Client: The target is a bacterial HMA domain-containing protein.

Target sequence: MGISQEYAVRGMTCDHCVIAVTEEISALSGVISVDVDLVVNGNSRVSVASEHPLDANLVRVAVDEAGYEISD

Starting minibinder: GPDENLSKEEIEEIIREIAEFLGLEPEEVREKLLSKEGYQELQQRLAEHAEKGEETNRRWRELKKAAKAARRRLRALN

Consultant: Every structure and outcome here is a computational prediction, and none has been confirmed by experiment.

Client: The first variant is p.Asn57Asp, in binder helix 4, where the asparagine hydrogen-bonds to target His16. How does it fare?

Consultant: It comes out far ahead of the starting design in the prediction and becomes the parent, the design that further mutations are made on and compared with. Asp57 keeps the hydrogen bond and also rests against target His16. A carboxylate of nearly the same shape as the amide is probably a stronger partner for the histidine ring.

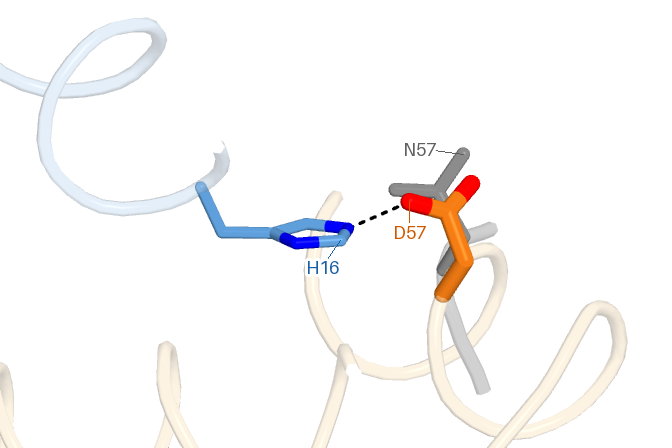
Binder mutation p.Asn57Asp beside target His16, with the old side chain gray, the new one orange and the target residue blue. These views use one predicted model apiece and draw its polar contacts as dashes; the description keeps to bonds found in a majority of the models.

Client: What about p.Gly53Ser? This glycine sits in a binder loop and has no steady contact with the target.

Consultant: The modelled interface improves, and Ser53 joins the parent. The serine makes no lasting contact either, although binder Tyr39 now leans on target Gly67. Serine is less flexible than glycine and may steady the loop, but the contacts do not establish a cause.

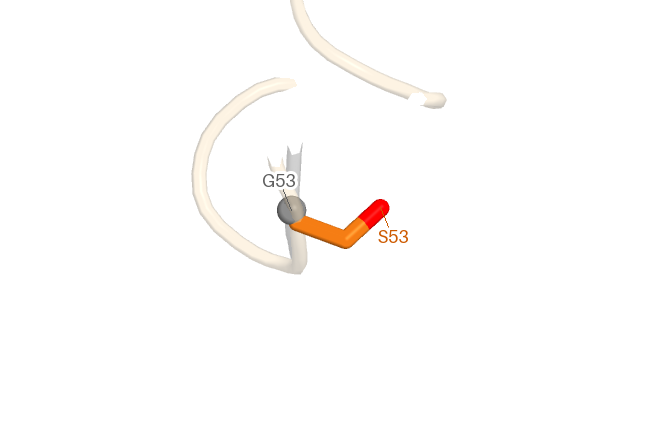
Binder mutation p.Gly53Ser, with no target residue near enough to be drawn.

Client: In binder helix 3, Glu51 lies against target Cys14 and His16 and hydrogen-bonds to the histidine's backbone and side chain. What does p.Glu51Asp do?

Consultant: It is predicted to bind worse, so Glu51 stays. Asp51 still touches target His16 but loses the hydrogen bonds and the Cys14 contact. Elsewhere, binder Lys36 gains a salt bridge to target Asp64, while binder Tyr39 leaves target Gly67. The charge is unchanged, so the shorter reach is the likely problem.

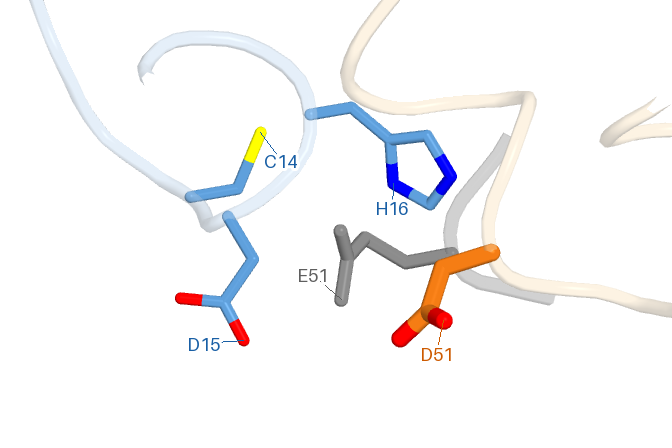
Binder mutation p.Glu51Asp with target Cys14, Asp15 and His16.

Client: Next door, binder Ala50 also touches target His16. What happens with p.Ala50His?

Consultant: The variant falls far behind in the prediction, and the binder has no reliable placement on the target. There may be no room for a ring so close to target His16.

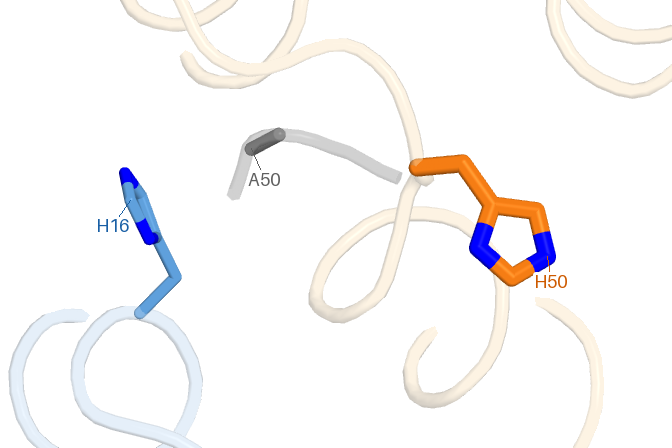
Binder mutation p.Ala50His, laid onto the parent's pose, with target His16.

Client: And p.Asp57Leu, replacing the binder aspartate that hydrogen-bonds to target His16?

Consultant: That is expected to hurt badly, and no convincing complex emerges. Leucine's side chain cannot form hydrogen bonds, as asparagine and aspartate can, which suggests that the histidine needs a polar partner here.

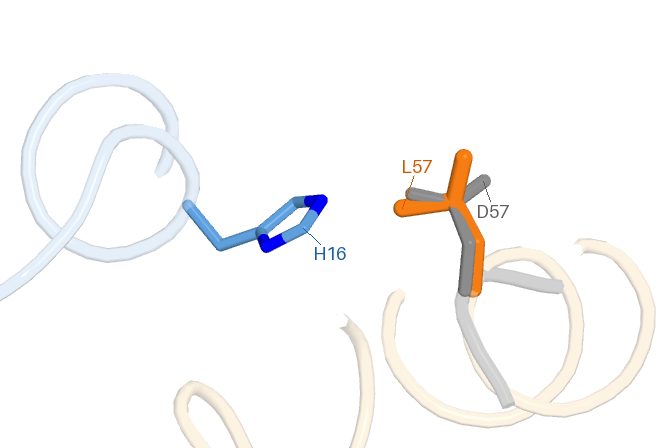
Binder mutation p.Asp57Leu beside target His16.

Client: Gln40, in binder helix 3, rests on target Gly67 and hydrogen-bonds to target Glu69. How does p.Gln40Val compare?

Consultant: It is predicted to bind far worse, with its position on the target left uncertain. Valine is short, nonpolar and less suited to a helix, so it probably sacrifices both the reach and the hydrogen bond to this target loop.

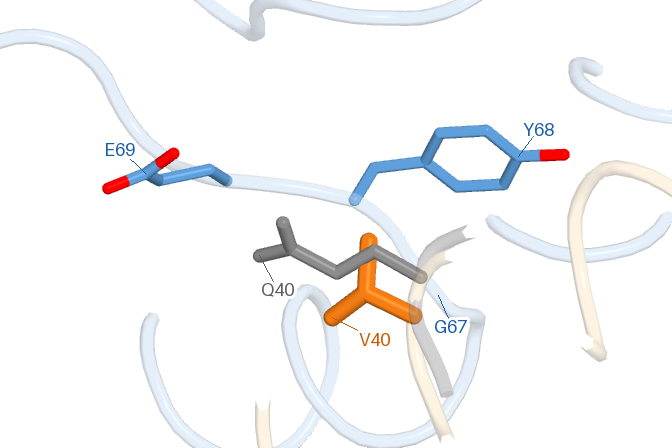
Binder mutation p.Gln40Val with target Gly67, Tyr68 and Glu69.

Client: Back at the binder alanine that touches target His16, what about p.Ala50Leu?

Consultant: The modelled interface deteriorates sharply, leaving no trustworthy arrangement to inspect. With polar histidine and nonpolar leucine both far behind alanine, size looks like the shared difficulty.

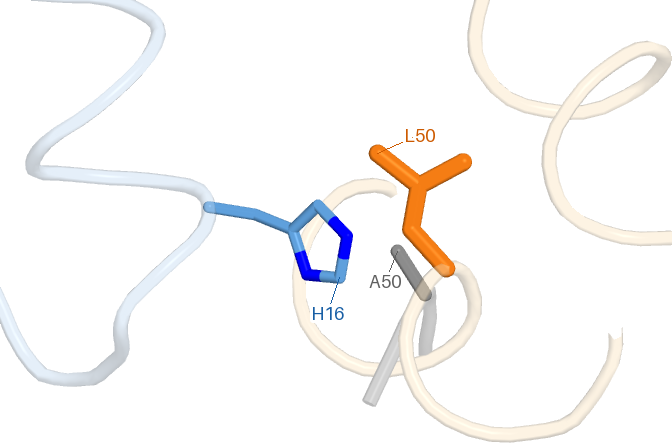
Binder mutation p.Ala50Leu beside target His16.

Client: Trp60, in binder helix 4, lies against target His16 and Ile19. What is the effect of p.Trp60Tyr?

Consultant: It comes out far behind in the prediction, with no dependable binding mode. Tyrosine is still aromatic, but its smaller ring and polar tip presumably cover this patch less well than tryptophan's broad face.

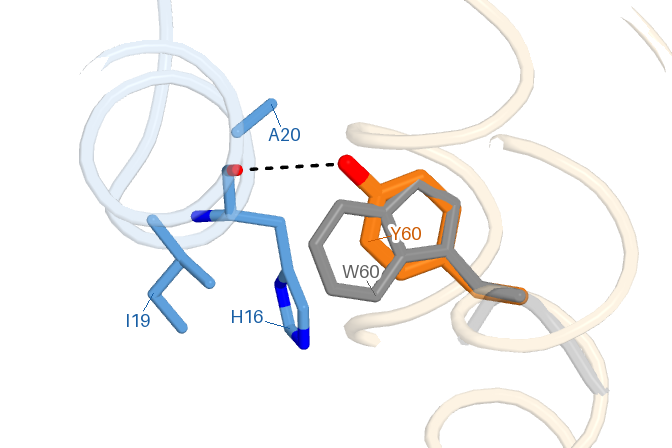
Binder mutation p.Trp60Tyr with target His16, Ile19 and Ala20.

Client: One turn along, binder Lys64 forms a salt bridge with target Glu23. What does p.Lys64Arg change?

Consultant: The prediction is about level, and the parent keeps lysine. Arg64 bridges to target Glu23 and Glu24 and touches Ala20, while binder Glu51 now sits near the like charge of target Asp15. That repulsion might offset the added contacts, or lysine may already supply what this spot needs.

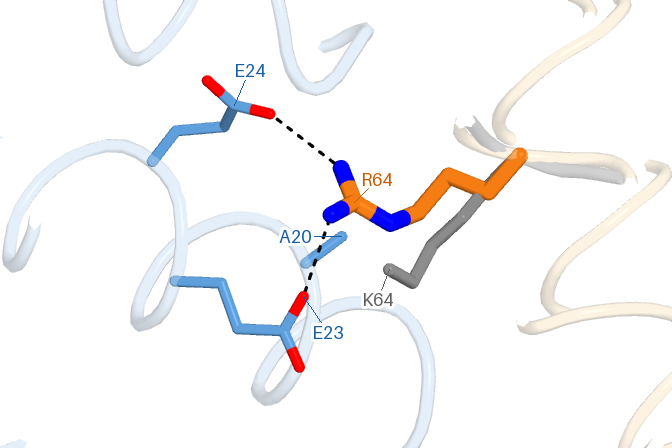
Binder mutation p.Lys64Arg with target Ala20, Glu23 and Glu24.

Client: How about p.Gln40Tyr, at the binder glutamine that contacts target Gly67 and hydrogen-bonds to Glu69?

Consultant: It is expected to hurt a great deal. Tyr40 spreads over target Asp64, Gly67, Tyr68 and Glu69, and its hydrogen bond goes to Asp64 instead of Glu69. Binder Tyr39 also loses its contact with target Gly67. Touching more residues need not mean a better fit: the valine and tyrosine results together suggest that glutamine's slim, polar side chain suits this loop.

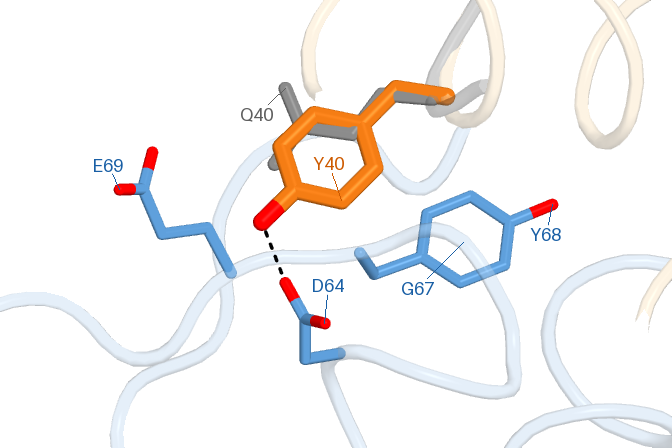
Binder mutation p.Gln40Tyr with target Asp64, Gly67, Tyr68 and Glu69.

Client: Lys65, in binder helix 4, has no consistent partner on the target. What comes of p.Lys65Asp?

Consultant: This variant is predicted to bind better, and Asp65 is carried forward with Ser53 and Asp57. The new aspartate lies near target Glu23 and Glu24, where like charges should repel, so the contacts do not explain the gain. An effect within the binder's own lysine- and arginine-rich helix is possible, but that is conjecture.

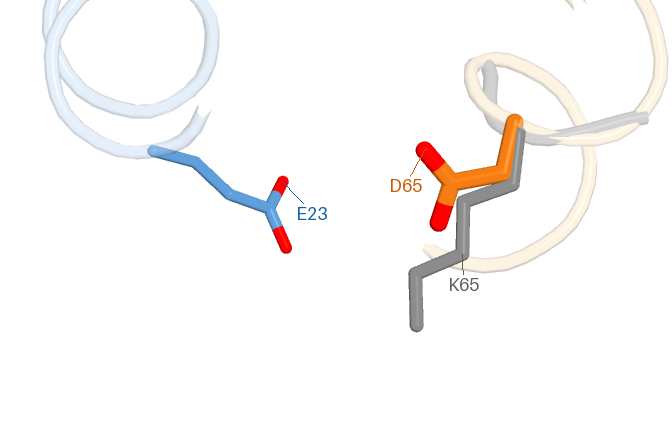
Binder mutation p.Lys65Asp with target Glu23.

Client: Ala47, in binder helix 3, sits against target His16 and Cys17. How does p.Ala47Ile do?

Consultant: It lands far behind the parent in the prediction and cannot be placed with confidence. The helix seems to approach the target too closely here to accommodate a branched side chain.

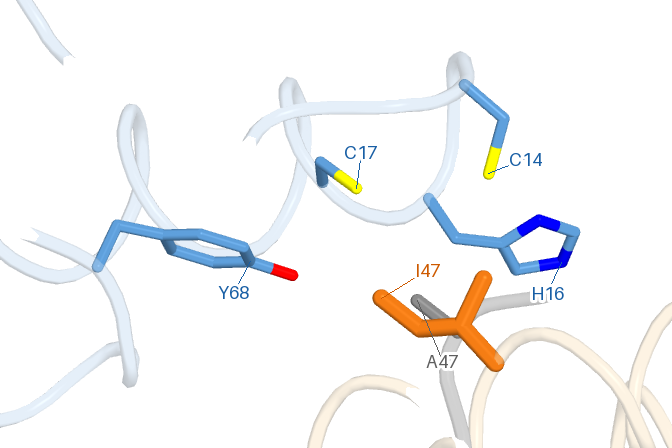
Binder mutation p.Ala47Ile with target Cys14, His16, Cys17 and Tyr68.

Client: Toward the end of binder helix 4, Arg72 makes a salt bridge with target Glu65. What about p.Arg72His?

Consultant: Predicted binding is essentially unchanged, and Arg72 stays. His72 hydrogen-bonds to the same glutamate, so a polar contact appears able to stand in for the salt bridge.

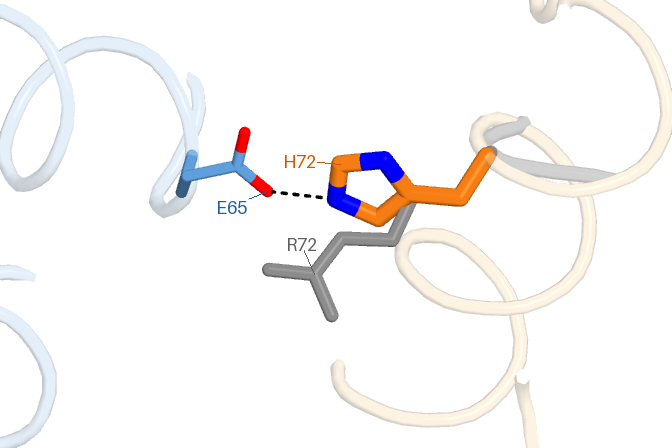
Binder mutation p.Arg72His beside target Glu65.

Client: Lys36, in binder helix 3, has a salt bridge too, with target Glu69. What does p.Lys36Gln do?

Consultant: The modelled interface deteriorates, so the lysine is retained. Gln36 only grazes target Asp64 and Tyr68, and the salt bridge is gone. Positive charge probably matters beside this acidic part of the target.

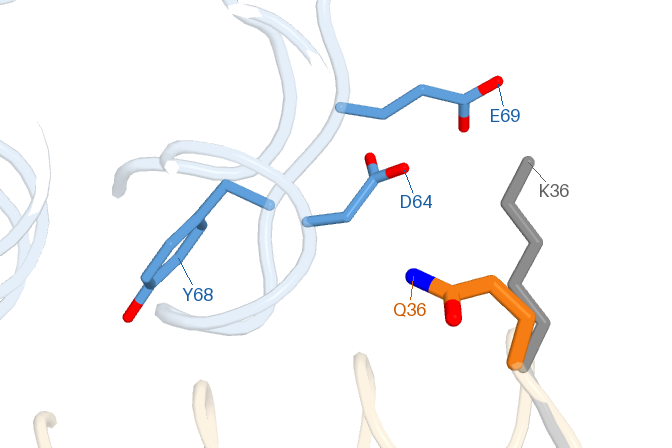
Binder mutation p.Lys36Gln with target Asp64, Tyr68 and Glu69.

Client: And p.Ala47Phe, at the binder alanine that meets target His16 and Cys17?

Consultant: It is predicted to bind much worse, with no well-defined complex. A flat ring fares poorly just as branched isoleucine does, supporting the idea that this space takes little more than a methyl group.

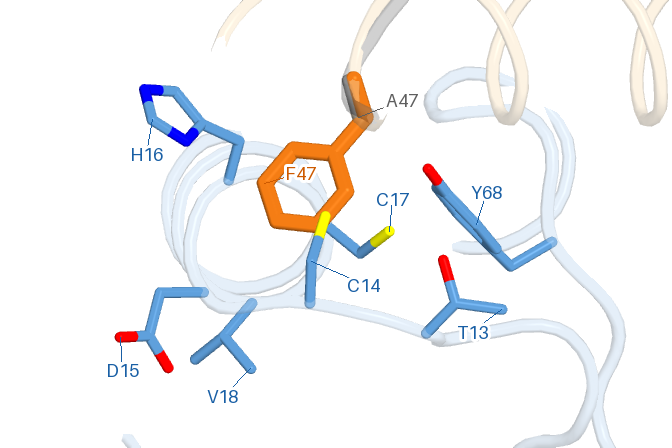
Binder mutation p.Ala47Phe, laid onto the parent's pose, with target Thr13 through Val18 and Tyr68.

Client: Gln43, in binder helix 3, lies across target Ala66 and Gly67. What happens with p.Gln43Val?

Consultant: The mutation is expected to hurt severely, and where the binder sits becomes unclear. Valine branches close to the backbone and likely cannot extend over these residues as glutamine does.

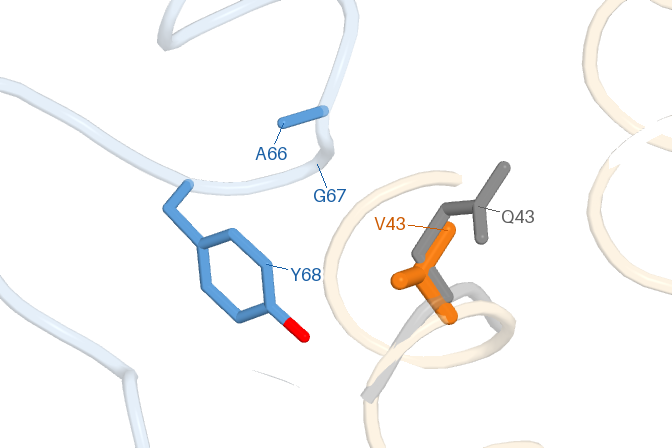
Binder mutation p.Gln43Val with target Ala66, Gly67 and Tyr68.

Client: What does p.Arg72Asn do to the binder, given that arginine's salt bridge with target Glu65?

Consultant: It roughly ties with the parent in the prediction and is not adopted. Like histidine, Asn72 hydrogen-bonds to target Glu65. This position seems to tolerate polar side chains of quite different sizes, charged or not.

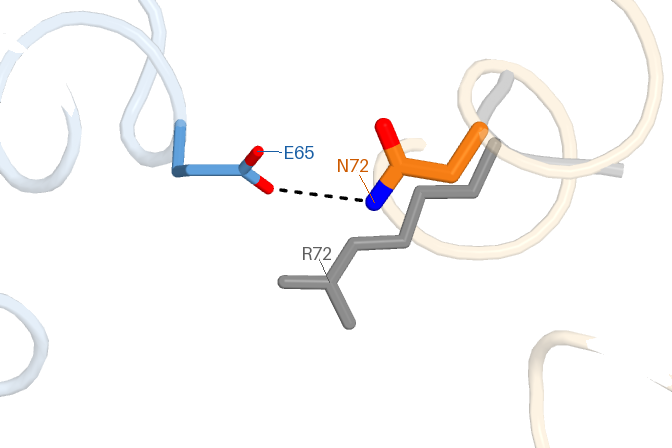
Binder mutation p.Arg72Asn beside target Glu65.

Client: And p.Gln43Asn, at the binder glutamine resting on target Ala66 and Gly67?

Consultant: The modelled interface deteriorates greatly. Asn43 touches target Ala66 and hydrogen-bonds to its backbone, but no longer reaches Gly67. Binder Gln40 and Glu48 lose their hydrogen bonds to target Glu69 and Thr13, respectively, and binder Ala47 parts from target Cys17. Asparagine and valine are both shorter than glutamine, whose length may help seat the whole helix.

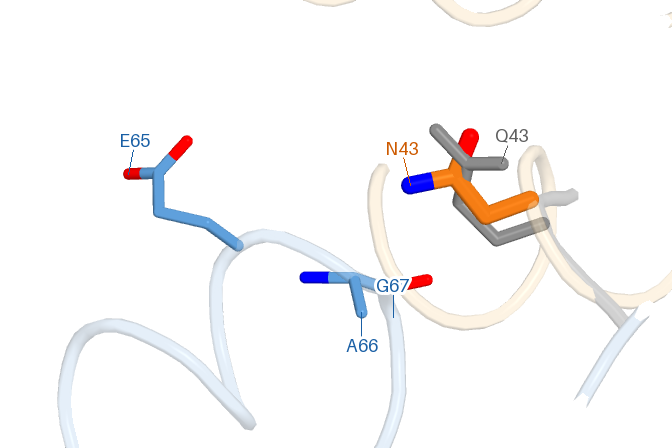
Binder mutation p.Gln43Asn with target Glu65, Ala66 and Gly67.

Client: Which design is best overall?

Consultant: The one combining p.Gly53Ser, p.Asn57Asp and p.Lys65Asp. It is predicted to bind far better than the starting design, and its interface is modelled with confidence.

Its sequence is: GPDENLSKEEIEEIIREIAEFLGLEPEEVREKLLSKEGYQELQQRLAEHAEKSEETDRRWRELKDAAKAARRRLRALN

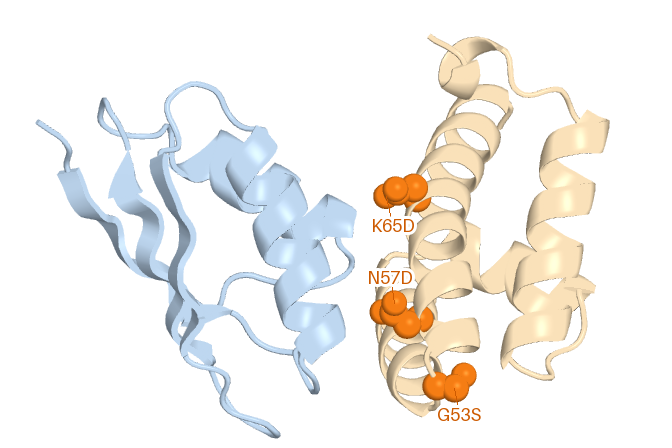
The whole final complex, with the target pale blue, the binder pale orange and the side chains that differ from the start as orange spheres.

Client: So what does this target want from a binder?

Consultant: The predictions favor a close fit around target His16. On the binder, that means aspartate at 57 and the longer glutamate at 51 as hydrogen-bond partners, tryptophan at 60 covering target His16, Ile19 and Ala20, and small alanines at 47 and 50.

Along target Ala66 to Glu69, they favor binder glutamines at 40 and 43, with lysine at 36 for the salt bridge. The target's Glu23, Glu24 and Glu65 pair with binder Lys64, Lys68 and Arg72, respectively. There is more freedom here, since arginine serves about equally at 64, as does histidine or asparagine at 72. Binder Tyr39, Gln44, Glu48 and Lys68 all make contacts, but no variant tests their importance. Serine at 53 and aspartate at 65 are also preferred in the binder, for reasons that remain unclear.

The binder changes that the predictions argue against are added bulk at 47 or 50, shorter side chains at 43 or 51, leucine at 57, valine or tyrosine at 40, tyrosine at 60, and loss of the positive charge at 36.